# An antibody Fv against an ImmA/IrrE family metallo-endopeptidase

The target was an ImmA/IrrE family metallo-endopeptidase from Bacillaceae: MIPKQVKVAGLNYVVEEKPYVGINNNKNFLGACDYDQTTIEILENISDERKEEVFVHELTHAIFEAAGYDEQDEEMINRLGKVLNQVLKDNPNMLSERKSPPELETGGETVKAIQKSLLEAERKEARIKGMR

The starting Fv, numbered sequentially along each chain, was: VH: DVQLQESGPSLVKPSQTLSLTCSVTGDSVSSDPWSWIRKFPGNRLEYMGFVTPRGKPYYNPSLKSRISITRDTSKNQYYLDLNSVTTEDTATYYCANLKRDYWGQGTLVTVSA VL: DIVLTQSPATLSVTPGNSVSLSCRASQSVSFDLHWYQQKSHESPRLLIKYAKQLLSGIPSRFSGSGSGTDFTLSINSVETEDFGMYFCQQKKSWPFTFGGGTKLEIK

The predicted pose of the binder on its target:
């Protein structure tokens, strides 16, 4: 499922599904990224899985533009986008905000879980150093 | 909760510069493209121009070198300057973000001697 | 510039009846044709994007059709809240242009 909007380095990108992307006579475009209008365009009549691939590809363009890369190698973007799409699907919520789901309703338990994780990381770090 | 509010004079004399301010709240003027659109008597709409998040302006060629769209990110405002106005520039002026369908309330500017 | 010609200029209708508003482009805009409504003393609002995509919160009695040069906005069973101005807009080519508008008024 692709989002309807995404923020990229403070820029508000809208995600538009369109009947055609690009010039009418060029049917090879499945998506586009408009940096001036901060819009990601995706062809609407493709599978949901294919839309997700196209979205990550165009998002990769938006990221490179925001990072200051005025010229972008399309083959590199395609390869990076495919791997990035896989990484995101294999690791849902890997950078999620630390929200307190039902525990927020009961108080302090989320803080305790975070503190416990930090203690366990410190213990593992010490063991890793010892094994050098 | 993005809101846009136009401000500026309601009356401008011919040959003067029309200067308007759009105050944006609820989002940063540097995170979206922002537009000026005007509606003439008789209900004709004209897209005057926009400024990109990086500050690059795009102007309607019908306005040639008379138009300037600028912004001040510290005040979260963007501006319209229209030089050498005539009575044909009498219109309701809107600031807008058409990508997200945000509009100001509009301000009527009358150009009259 | 791409010229959008809207017809009719004024459309008088009794609530409950259905209407169609026409927008014709001077050259193909593919699907980059969008419809706005403006009621008296209000700012415009977007109803339909890309010729056929109804925005969230817009009543289903509104629909759009067409591609290329000929586009139609349809309102099934017009309600009293629907009276006002309707504008088409193309975003295929800069400068983005609006049609001259159709005024929908009570008969």

All structures and binding outcomes described here were computed, not measured.

## Heavy-chain Y58R and R100V, light-chain S28N

Together, heavy-chain Y58R and R100V and light-chain S28N were expected to reduce affinity greatly, so the starting design remained the running best. Heavy-chain Y58 had rested against target D36 and hydrogen-bonded to it. Heavy-chain R100 had only grazed target N12 and V14, and light-chain S28 had no steady partner. The variant could not be placed reliably on the target, and no single edit could be blamed.

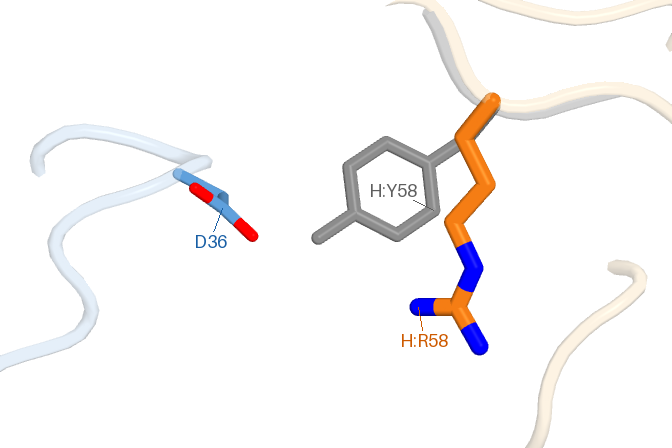
Heavy-chain Y58R overlaid on the earlier pose near target D36, with the old side chain gray, the new one orange and the target blue. Each close-up shows one of several predicted models, with close polar atoms joined by dashes; the text counts only contacts that most of the models share.

## Light-chain F96W

Light-chain F96W was expected to enhance affinity, and this design became the running best. Phenylalanine at this CDR-L3 position had scarcely reached target Q37, whereas tryptophan lay against it, plausibly because the larger ring spanned the gap. Heavy-chain R54 also gained a salt bridge to target D70, which may have contributed.

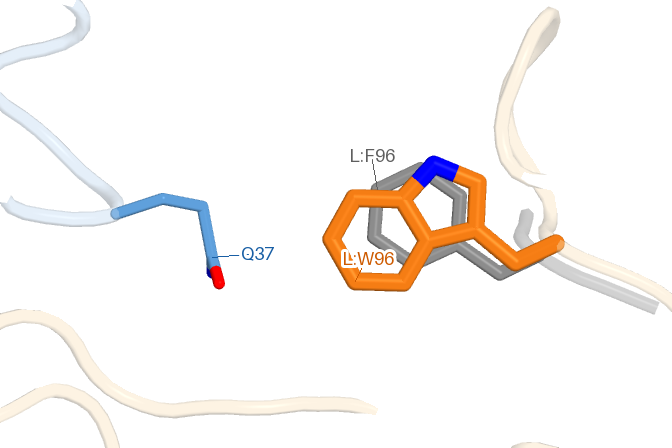
Light-chain F96W beside target Q37.

## Heavy-chain P33G and P53T

With heavy-chain P33G and P53T, the design was far less likely to bind, by the model, and was discarded. P33 in CDR-H1 had leaned on target Q37, and P53 in CDR-H2 on target L11 and T38. No dependable pose emerged. Proline provides both nonpolar surface and backbone rigidity, and losing either at one or both positions might explain the result.

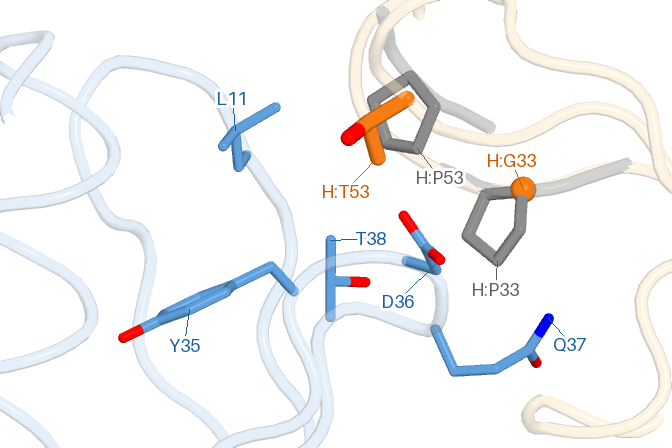
Heavy-chain P33G and P53T overlaid on the earlier pose near target L11, Q37 and T38.

## Heavy-chain D32Q and R54Y, light-chain K52Y

Combining heavy-chain D32Q and R54Y with light-chain K52Y sharply reduced expected affinity, and the running best stood. Heavy-chain D32 had hydrogen-bonded to target N12, while heavy-chain R54 had formed salt bridges with target E65 and D70. Light-chain K52 had made no lasting contact. With its pose uncertain, this design alone could not show which edit mattered.

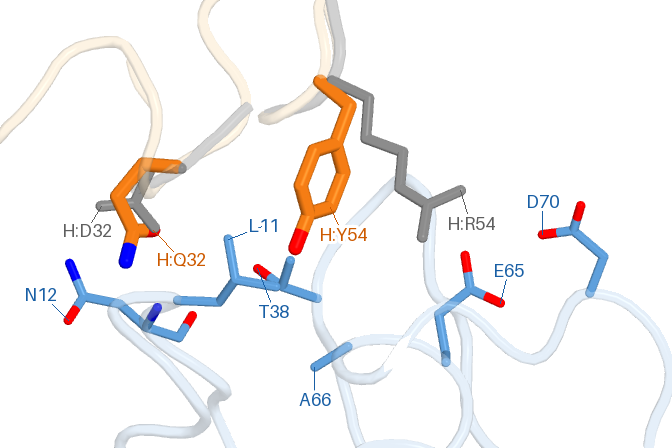
Heavy-chain D32Q and R54Y overlaid on the earlier pose near target N12, E65 and D70.

## Heavy-chain R54Y

Heavy-chain R54Y alone was expected to reduce affinity greatly and was not kept. It therefore sufficed to account for the preceding loss. Arginine had paired with both acids and donated a hydrogen bond to the backbone of target E65. Tyrosine gave no trustworthy pose, probably because a neutral ring could not replace a long, positively charged side chain at this acidic patch.

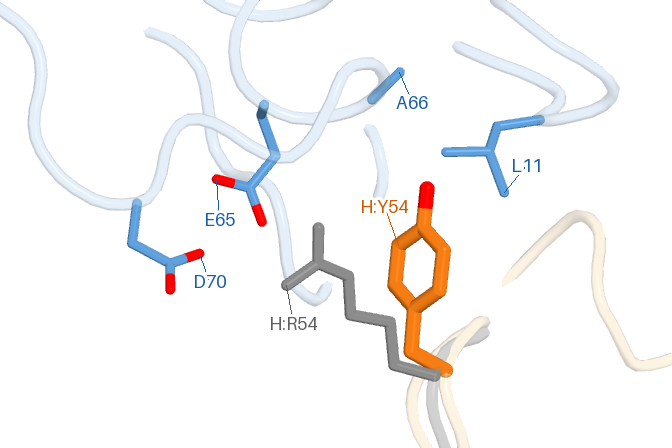
Heavy-chain R54Y overlaid on the earlier pose near target L11, E65 and D70.

## Heavy-chain D32S

Heavy-chain D32S left expected affinity about the same and was not carried forward. Serine lost the aspartate's hydrogen bond to target N12 and only brushed N12 and T38. Meanwhile, heavy-chain K99 exchanged its contacts with target N12, V14 and T38 for a salt bridge to E16 and contact with T39. Either the aspartate contributed little or the rearrangement compensated.

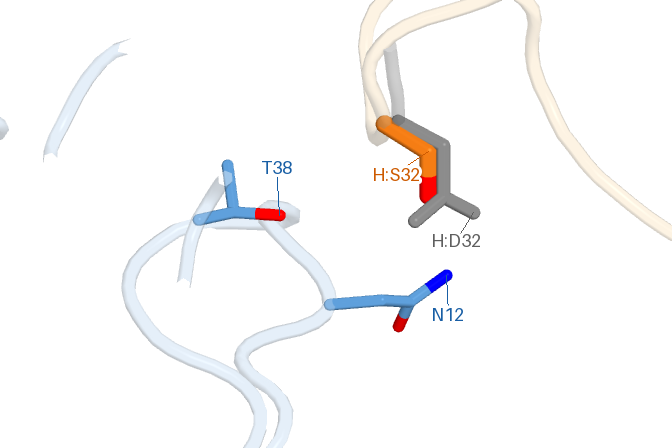
Heavy-chain D32S beside target N12 and T38.

## Heavy-chain K99V

By the model, heavy-chain K99V made binding much less likely, so lysine stayed. This CDR-H3 residue had lain along target V14 and hydrogen-bonded to target T38 and the N12 backbone. The variant had no reliable placement. Short, branched valine presumably lacked both the reach and the polar tip for those bonds.

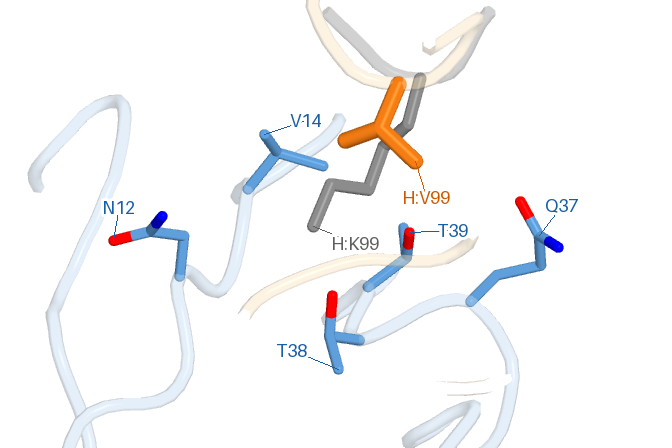
Heavy-chain K99V overlaid on the earlier pose near target N12, V14 and T38.

## Light-chain Y50F

Light-chain Y50F brought a large drop in expected affinity and was set aside. In the running best, this CDR-L2 tyrosine had pressed against target E16, K18 and P19 and hydrogen-bonded to E16. Phenylalanine lacks only the hydroxyl, which suggested that this bond was important, although the new pose was too uncertain to confirm it.

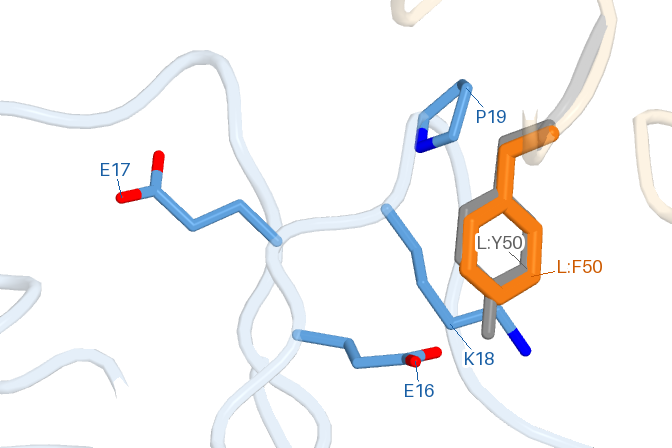
Light-chain Y50F overlaid on the earlier pose near target E16, K18 and P19.

## Heavy-chain D32Q, light-chain K52Y and K91V

The design carrying heavy-chain D32Q with light-chain K52Y and K91V was more likely to bind, by the model, and became the running best. Where light-chain K52 had lacked a partner, tyrosine settled against target P19 and E44 and hydrogen-bonded to E44. Light-chain position 91 had no consistent target contact before or after.

Heavy-chain Q32, like the earlier serine, gave up the bond to target N12, and heavy-chain K99 again shifted toward target E16 and T39. Heavy-chain P33 gained contact with target T38. The tyrosine offered the simplest explanation for the gain, but no design isolated it.

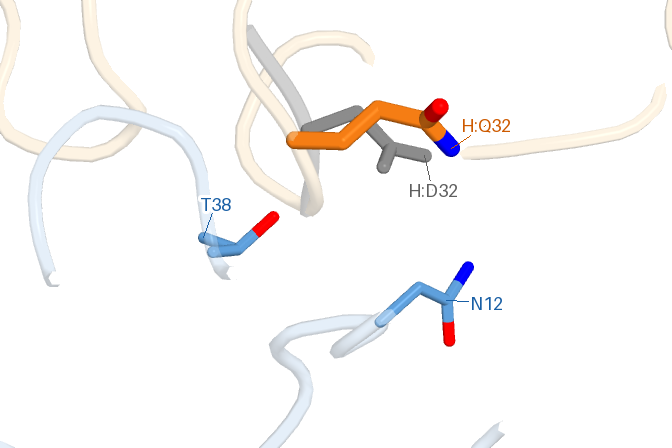
Heavy-chain D32Q beside target N12 and T38.

## Light-chain S30I and W96Q

Light-chain S30I and W96Q were together expected to enhance affinity, and both entered the running best. In CDR-L1, serine had hardly met target Y20, whereas isoleucine nestled against it, a suitable pairing of a hydrocarbon side chain with an aromatic one. Glutamine surrendered the tryptophan's contact with target Q37. The new contact may have outweighed that loss, though the edits were not tested separately.

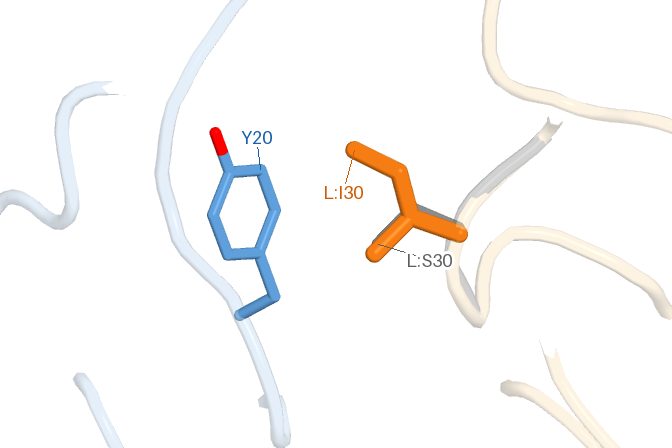
Light-chain S30I beside target Y20.

## Heavy-chain R100F, light-chain I30A

Expected affinity fell steeply with heavy-chain R100F and light-chain I30A, and neither was retained. By this stage heavy-chain R100 had hydrogen-bonded to target Q5 and rested on V14. Phenylalanine could not supply that bond, and alanine offered less surface than isoleucine to target Y20. Either loss could have mattered, but there was no credible new pose to examine.

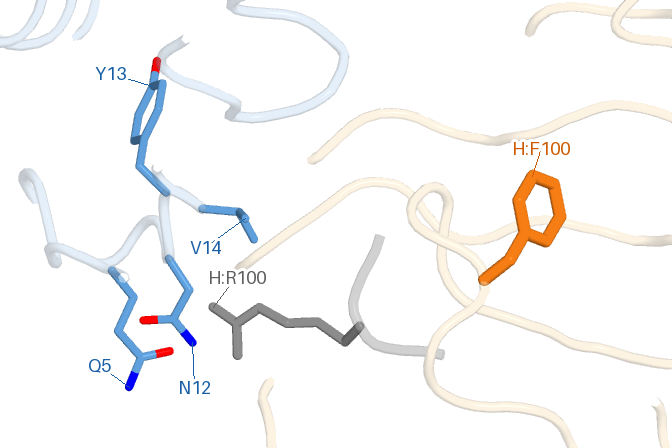
Heavy-chain R100F overlaid on the earlier pose near target Q5 and V14.

## Heavy-chain Q32L, R54H and R100I

Heavy-chain Q32L, R54H and R100I made the design less likely to bind, by the model, leaving the running best unchanged. Leucine made closer contact with target N12 than glutamine had. However, histidine lost the salt bridge and backbone bond to target E65 and merely skimmed L11. Isoleucine lost the bond to target Q5 and most of the contact with V14. Removing the arginines probably cost more than leucine returned.

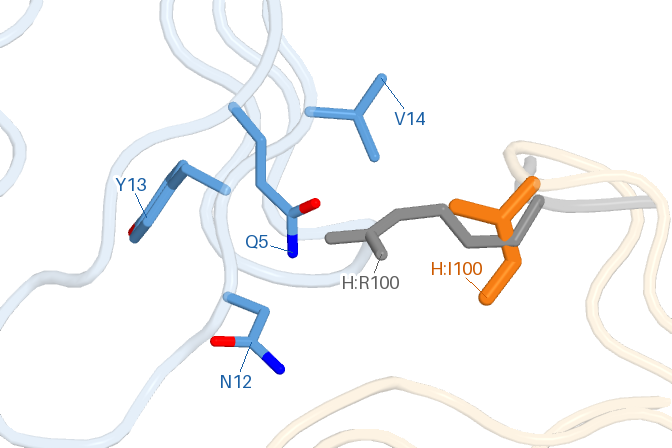
Heavy-chain R100I beside target Q5 and V14.

## Heavy-chain F50L

Heavy-chain F50L was expected to reduce affinity and was dropped. The CDR-H2 phenylalanine had sat against target Q37, which leucine only just reached. Since both are hydrophobic, the ring's size and flat face seemed to be what counted.

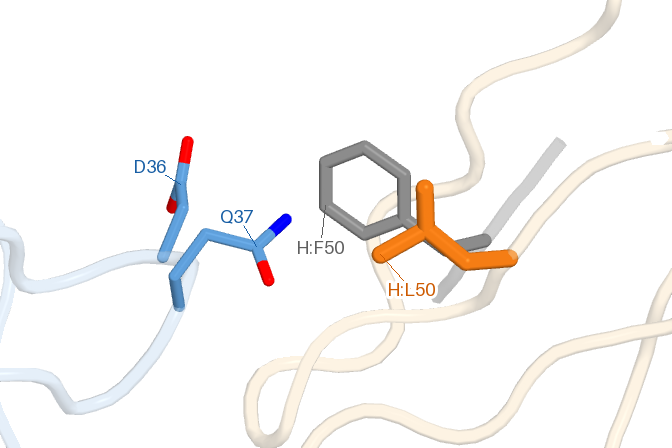
Heavy-chain F50L beside target D36 and Q37.

## Heavy-chain P33Q

With heavy-chain P33Q, the model found binding less likely, and proline was retained. Glutamine kept contact with target Q37 and added a hydrogen bond to it, but no longer lay against T38. Heavy-chain Q32 gained a bond to target N12 as heavy-chain D27 lost one. Heavy-chain R54 moved its backbone bond from target E65 to Y35 and met L11, while heavy-chain K99 lost its salt bridge to target E16. The new contacts apparently did not repay this wider disturbance.

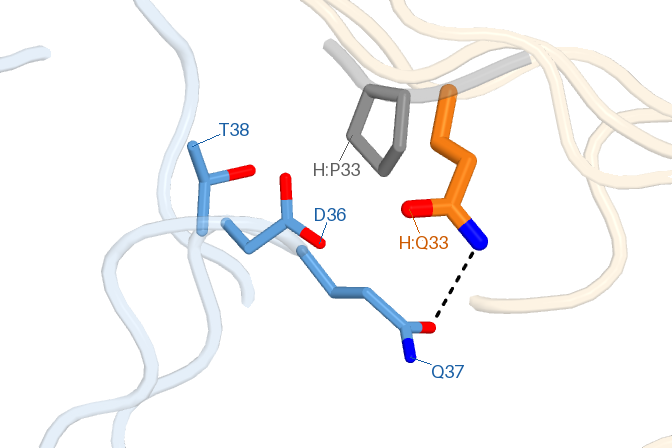
Heavy-chain P33Q beside target D36, Q37 and T38.

## The final design and what the target favored

The overall best design carried heavy-chain D32Q and light-chain S30I, K52Y, K91V and F96Q, and was far more likely than the start to bind, by the model: VH: DVQLQESGPSLVKPSQTLSLTCSVTGDSVSSQPWSWIRKFPGNRLEYMGFVTPRGKPYYNPSLKSRISITRDTSKNQYYLDLNSVTTEDTATYYCANLKRDYWGQGTLVTVSA VL: DIVLTQSPATLSVTPGNSVSLSCRASQSVIFDLHWYQQKSHESPRLLIKYAYQLLSGIPSRFSGSGSGTDFTLSINSVETEDFGMYFCQQVKSWPQTFGGGTKLEIK

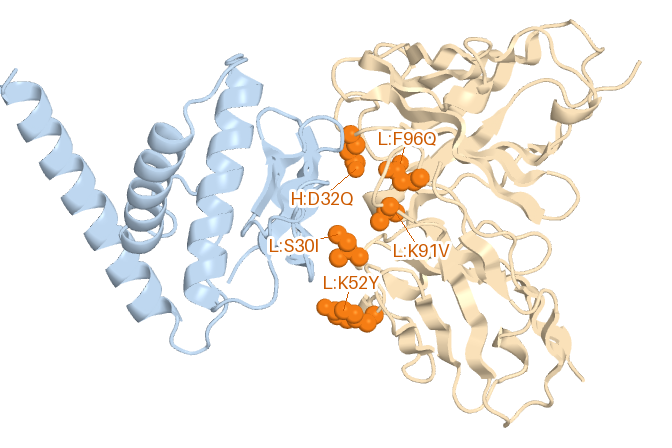
The final complex, with the target pale blue, the binder pale orange and the side chains that differ from the start as orange spheres.

On the heavy chain, the predictions favored long, positive side chains facing acids: R54 at target E65 and K99 at target E16. They also favored aromatic F50 and compact P33 against target Q37. Heavy-chain P53, Y58 and R100, which met target L11, D36 and Q5 respectively, appeared worth keeping, though they were changed only in combinations. Heavy-chain D27 and the S31 backbone held target N12 and were never edited.

On the light chain, the predictions favored Y50 with its hydroxyl at target E16. Combined edits also supported a tyrosine at position 52 against target P19 and E44, and a sizeable nonpolar residue at position 30 against target Y20. The unedited light-chain D32, K49 and Q53 supplied polar partners for target K18, E16 and E44.

Heavy-chain position 32 and light-chain position 96 tolerated change. The predictions argued against removing the positive anchors, trimming a contacting ring or hydroxyl, or trading an interface proline for an extra hydrogen bond.